User: What is the target, and where does the binder sit?

Advisor: It is a Lachnospiraceae protein annotated as telomeric repeat-binding factor 2, possibly one domain of it. The binder, a nanobody, sits across several strands and an adjoining loop. All structures and binding outcomes here are computed predictions, not measurements.

User: The target sequence is: MANLTNFIYCINAERIPAGDGKGESINAMGVLSALTPEFVPGTFSFSIIFSVLDVDVSSNNTIQIVFSKDGEEKGLIDSGNITIPPMPNENEIGLPDEYKGLNMSMDFRNVIFEAEGLYDTAVFFNGQLLGHNPIYVKGKR

The starting nanobody, numbered sequentially rather than by an antibody scheme, is: EVQLVESGGGLVQAGESLRLSCAASGSIRGIDAAGWYRQPPGKQREGVAAIVGKVRTYYAESVKGRFAISKANAKNTVYLQMNSLRPEDTAVYYCKVFLGRASYWGQGTQVTVSS

This is the structural model for those sequences.
């Protein structure tokens, strides 16, 4: 059953190709325990990184994230359903099926935060909630 | 240790309502997020509804407007109110709850809607 791991908030995420040209990894730059715009209301840019394991990589999969303030019904960021095309690679890595998966990163530029408080990123995979990932937003001033 | 107790399933006629419950027991501080999922006969498990935090709810398009997910933090219980039931809603329904980032599945409860 698909599961969420490696969820990280960071300042910036960068995909780095492998030196042999096969595959890539993701560098998380400036890992964050809180989102801290200079002031609230105000803007802040950040990225998220996460992995989904136990995935059938030979079929289409969908991912959706929704980033919301606790207590508000509408998400501040909603990716909609993102289709991840098949990437069958079973013979290359030799991994057990439970450890096959996807690495994702998403960048959010100049997000407007109207209020301080608890926010959360919900991650959906093929329409199923895999996890929720709280983070506090606090202005520096 | 955490235990989930699901209840409220059964056999009903089309157009009727059911309310599913999923109670978490043990030493817990409340349910942070939850979802209801269903597996129709011969099909894969699919998402039905989810609630994150206090008020953020999400629904599959096929149940939107008919089903309502809620949670009662004082009772550590998640509910699925299912109205205007259709034969297509026949499935085994599973709850999934999050206590912090850890998640737990219920055993499933059968819902059968006769035409």
């Amino acid at each position: 059953m698909a599961n969420l791991t490696n969820f990280i908030y960071c300042i910036n995420a960068e995909r780095i190709p492998a030196g042999d040209g096969k595959g890539e990894s993701i560098n998380a730059m400036g890992v964050l325990s809180a989102l801290t715009p200079e002031f609230v209301p105000g803007t802040f840019s950040f990225s998220i990184i996460f992995s989904v394991l136990d995935v059938d990589v030979s079929s289409n999969n969908t991912i959706q994230i929704v980033f919301s303030k606790d207590g508000e019904e509408k998400g501040l960021i909603d990716s909609g359903n993102i289709t991840i095309p098949p990437m069958p690679n079973e013979n290359e890595i030799g991994l057990p099926d439970e450890y096959k998966g996807l690495n994702m990163s998403m960048d959010f530029r100049n997000v407007i935060f109207e209020a301080e408080g608890l926010y959360d990123t919900a991650v959906f995979f093929n329409g199923q909630l895999l996890g929720h990932n709280p983070i506090y937003v606090k202005g520096k001033r | 240790e955490v235990q989930l107790v699901e209840s409220g399933g059964g056999l009903v006629q089309a157009g009727e309502s059911l309310r599913l419950s999923c109670a978490a027991s043990g030493s817990i501080r409340g349910i942070d997020a939850a979802g209801w999922y269903r597996q129709p006969p011969g099909k894969q498990r699919e998402g039905v509804a989810a609630i994150v935090g206090k008020v953020r709810t999400y629904y599959a398009e096929s149940v939107k407007g008919r089903f309502a997910i809620s949670k009662a933090n004082a009772k550590n219980t998640v509910y699925l109110q299912m109205n205007s039931l259709r034969p297509e809603d026949t499935a085994v329904y599973y709850c999934k709850v999050f206590l912090g980032r850890a998640s737990y599945w219920g055993q499933g409860t059968q819902v059968t809607v006769s035409s």

Binder Ala34, in CDR1, only grazes target Leu129. Would changing alanine 34 to glycine weaken binding?

Advisor: No, the mutant is predicted to bind about as well. Glycine still grazes Leu129, so the methyl group probably adds little. The parent, meaning the best design so far, stays unchanged.

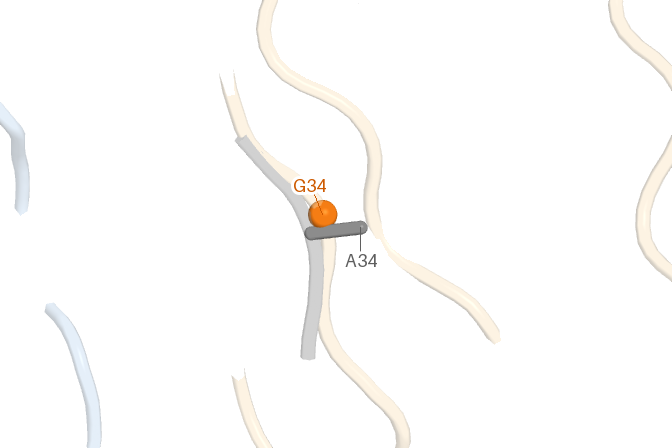
Alanine 34 to glycine, with the old side chain gray and the new orange; target residues, blue in close-ups, are too distant to appear here. In every panel, a dashed line is a polar contact in that particular model; some don't hold up in repeat predictions, and the text doesn't count them.

User: In CDR3, Phe98 rests on target Leu129, Leu130, Gly131 and His132. Judge phenylalanine 98 to glutamate: does binding drop?

Advisor: Yes, predicted binding drops sharply, and the mutant has no reliable placement on the target. A charged carboxylate is probably a poor replacement for a broad ring covering this strand.

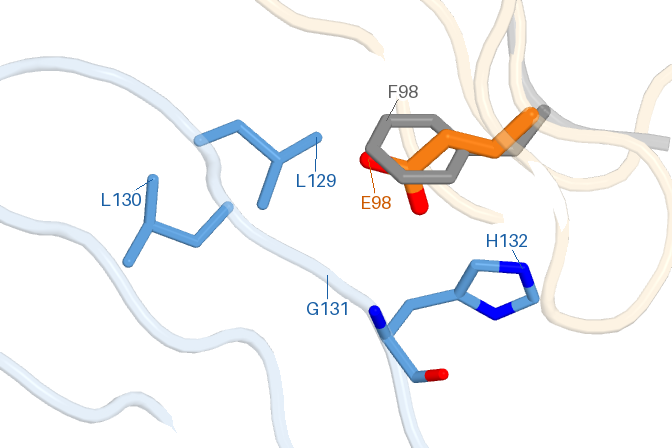
Phenylalanine 98 to glutamate, overlaid on the parent's pose, with target Leu129 through His132.

User: Ala50, in CDR2, touches target Phe124 and Leu129. Is alanine 50 to asparagine a downgrade?

Advisor: No, it is a predicted upgrade, and this mutant becomes the parent. Asn50 contacts only Phe124. A slightly larger side chain may fit better against that ring, though the contacts alone do not explain the gain.

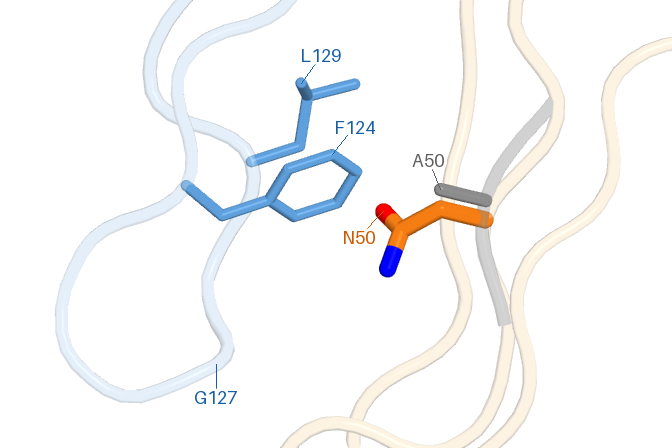
Alanine 50 to asparagine, with target Phe124, Gly127 and Leu129.

User: CDR3's Lys96 hydrogen-bonds to the backbone of target Leu129. Does lysine 96 to arginine improve affinity?

Advisor: No, predicted affinity drops, so lysine stays. Arginine keeps that bond, and binder Arg56 gains one to the backbone of target Lys74. Neither accounts for the loss; perhaps the bulkier tip fits less comfortably.

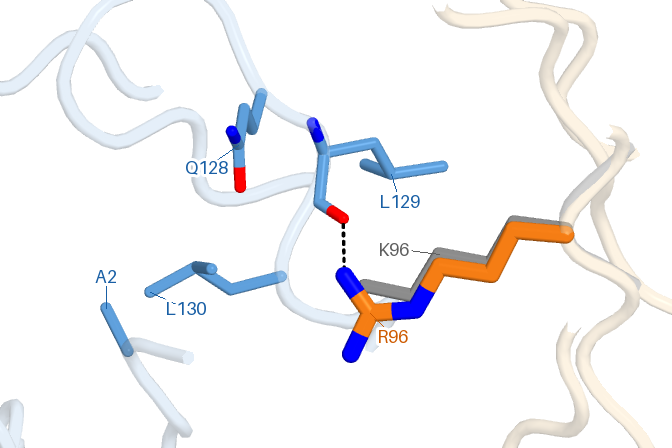
Lysine 96 to arginine, with target Gln128, Leu129 and Leu130.

User: Val52, in CDR2, lies against target Leu129. How does the valine 52 to glutamine mutant compare with the parent?

Advisor: It is expected to bind far more weakly, and its position on the target becomes uncertain. The leucine probably needs a compact, nonpolar partner rather than a longer, polar one.

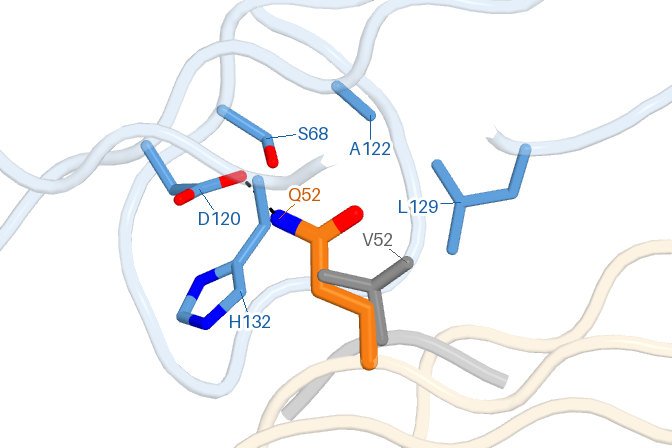
Valine 52 to glutamine, with target Asp120, Ala122, Leu129 and His132.

User: Arg56, also in CDR2, meets target Ser68 and Glu73. Would the arginine 56 to glutamate mutant bind less well?

Advisor: No, about as well in the prediction, so the parent stands. Glu56 keeps only Ser68, while binder Lys54 gains packing and a backbone hydrogen bond with target Asp70, and binder Lys96 bonds to target Gln128. Positive charge at 56 seems dispensable.

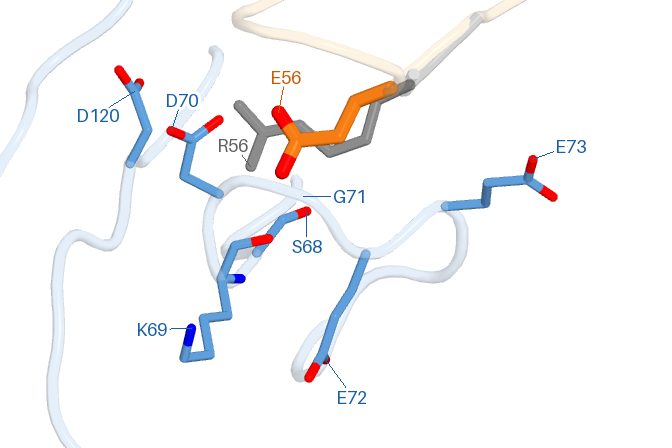
Arginine 56 to glutamate, with target Ser68 through Glu73.

User: Neighboring Val55 touches the target loop at Gly71, Glu72 and Glu73. Judge valine 55 to lysine: does binding drop?

Advisor: No, modelled binding holds steady, and the substitution is not kept. Lysine touches Gly71 and Glu73 but forms no salt bridge, which may be why its charge brings no benefit beside this acidic loop.

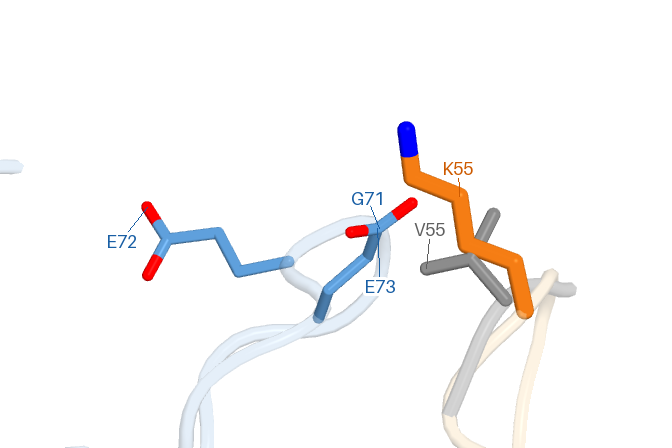
Valine 55 to lysine, with target Gly71, Glu72 and Glu73.

User: CDR2's Tyr58 leans on target Val66 and Phe124. Should tyrosine 58 to alanine count as a downgrade?

Advisor: Yes, a predicted downgrade. Alanine makes no lasting contact with the target, presumably because it is too short to reach the hydrophobic patch that the ring covers.

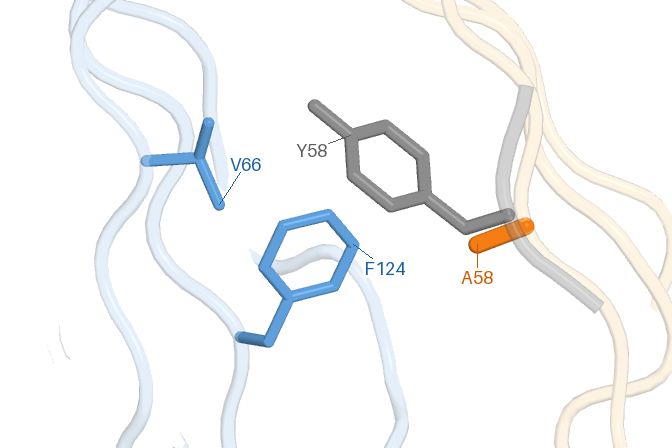
Tyrosine 58 to alanine, with target Val66 and Phe124.

User: Back to binder Phe98, which spans target Leu129 through His132. Does phenylalanine 98 to glutamine improve affinity?

Advisor: No, computed affinity falls steeply, and no dependable binding arrangement emerges. Since glutamine is neutral, charge alone is unlikely to explain the glutamate result; losing the ring is the likelier cause.

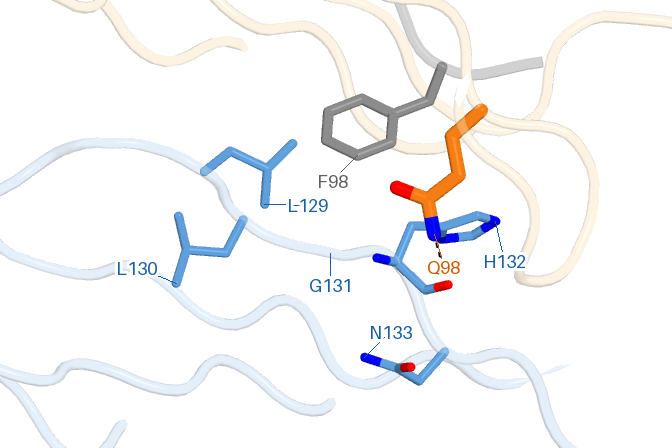
Phenylalanine 98 to glutamine, with target Leu129 through Asn133.

User: The parent still has Arg56 against target Ser68 and Glu73. Describe binding after changing arginine 56 to leucine.

Advisor: It is predicted to be tighter, and Leu56 joins Asn50 in the parent. Leucine contacts target Val66 and Lys74 instead. Binder Tyr58 gains a hydrogen bond to target Asp78, and binder Lys54 gains packing and a backbone bond with target Asp70. Those Lys54 contacts also appear with Glu56, so the benefit more likely comes from leucine's nonpolar packing or the tyrosine's bond.

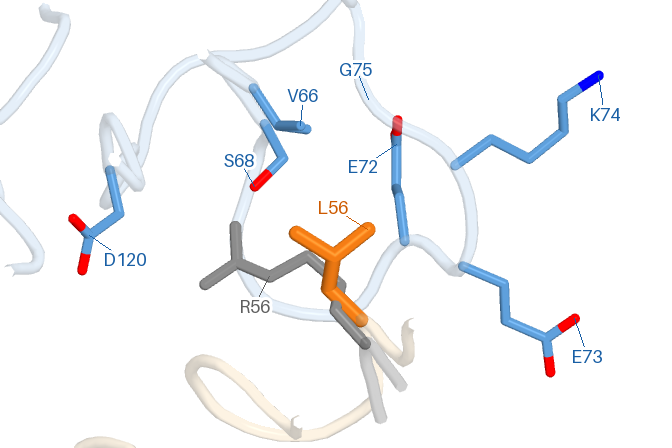
Arginine 56 to leucine, with target Val66, Ser68, Glu73 and Lys74.

User: Binder Asn50 sits against target Phe124. Would asparagine 50 to valine weaken binding?

Advisor: No, expected binding is about the same, and asparagine stays. Valine touches both Phe124 and Leu129 on the target. Since it matches asparagine, which outdoes alanine, size may matter more here than polarity.

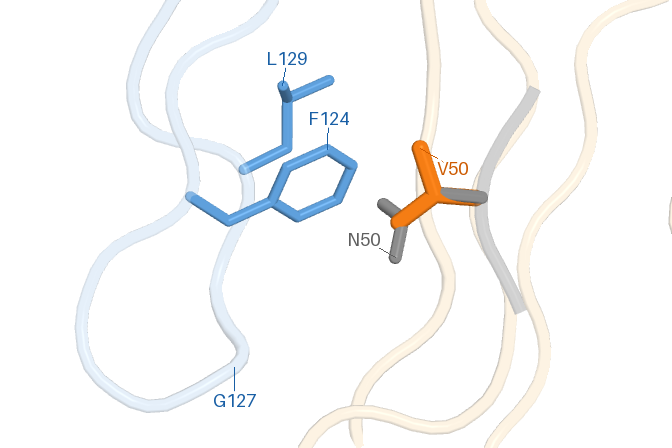
Asparagine 50 to valine, with target Phe124, Gly127 and Leu129.

User: Judge phenylalanine 98 to glycine, removing the binder side chain that lies along target Leu129 through His132. Does binding drop?

Advisor: Yes, predicted binding drops heavily, and the nanobody cannot be placed with confidence. With no polar side chain introduced, this again points to the missing ring, though extra loop flexibility may contribute.

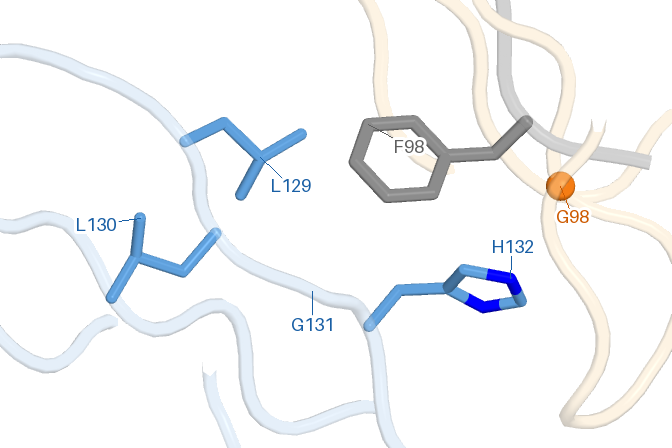
Phenylalanine 98 to glycine, with target Leu129 through His132.

User: Binder Val55 contacts target Gly71, Glu72 and Glu73. Is valine 55 to alanine a downgrade?

Advisor: No, a computed upgrade, carried forward with Asn50 and Leu56. Alanine retains Gly71 and Glu73. Lysine touches the same pair without benefit, so the advantage may lie in a small side chain settling more easily against the loop.

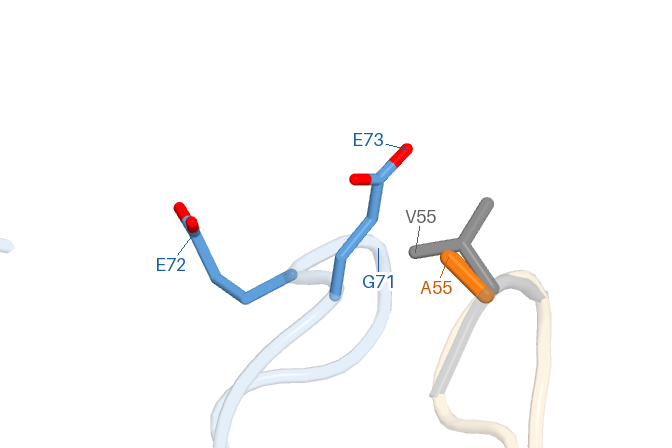
Valine 55 to alanine, with target Gly71, Glu72 and Glu73.

User: Binder Leu56 nestles against target Val66 and Lys74. Does leucine 56 to tyrosine improve affinity?

Advisor: No, modelled affinity drops. Tyr56 keeps only Val66, and binder Tyr58 loses target Val66 and its bond to Asp78. Binder Val52 trades target Leu129 for Asp120, while binder Asn50 and Ala55 pick up target Leu129 and Glu72, respectively. The large ring seems to displace its neighbors.

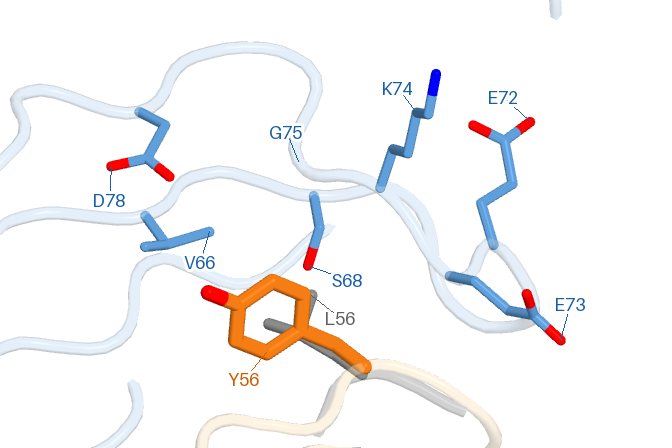
Leucine 56 to tyrosine, with target Val66, Lys74 and Asp78.

User: From that same parent, with Leu56 on target Val66 and Lys74, how does the leucine 56 to arginine mutant bind?

Advisor: Far more weakly, by prediction. Arginine touches target Glu73 and Lys74 and hydrogen-bonds to the Glu73 backbone, but misses Val66. Binder Ala55 loses target Gly71, and binder Tyr58 loses its bond to target Asp78. The loss exceeds leucine's earlier gain, so positions 55 and 56 may depend on each other.

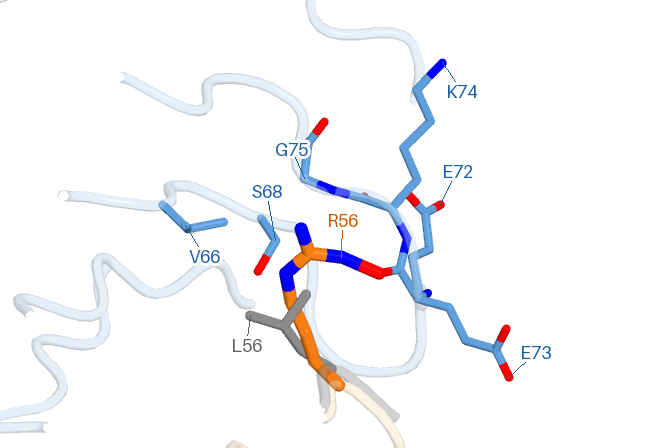
Leucine 56 to arginine, with target Val66, Glu73 and Lys74.

User: Which design is best overall?

Advisor: The one combining alanine 50 to asparagine, valine 55 to alanine and arginine 56 to leucine, all in CDR2. It is predicted to bind far better than the start, with a confidently modelled interface.

Its sequence is: EVQLVESGGGLVQAGESLRLSCAASGSIRGIDAAGWYRQPPGKQREGVANIVGKALTYYAESVKGRFAISKANAKNTVYLQMNSLRPEDTAVYYCKVFLGRASYWGQGTQVTVSS

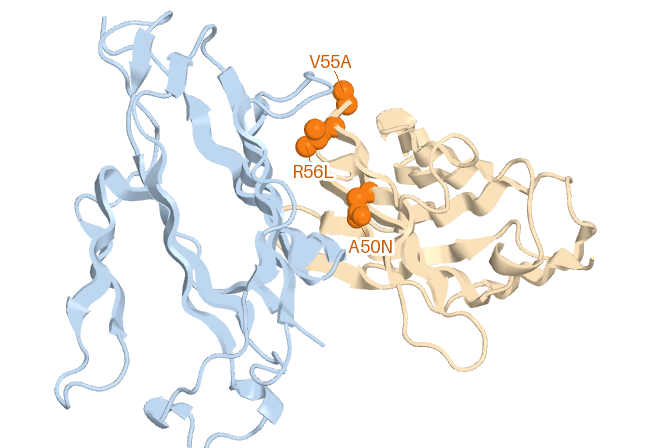
The final complex, with the target pale blue, the binder pale orange and the side chains that differ from the start as orange spheres.

User: What does this target want from a binder?

Advisor: The predictions favor nonpolar cover for its strands: binder Phe98 over target Leu129 through His132, Val52 on target Leu129, and Tyr58 on target Val66 and Phe124, with a hydrogen bond to Asp78. They also favor leucine at binder position 56, small alanine at 55, a modestly sized asparagine or valine at 50, and lysine over arginine at 96, bonding to the target's Leu129 backbone.

They argue against removing the rings at 98 or 58, putting glutamine at 52, or replacing Leu56 with tyrosine or arginine. Beside the target's acidic loop, fit appears to count for more than positive charge.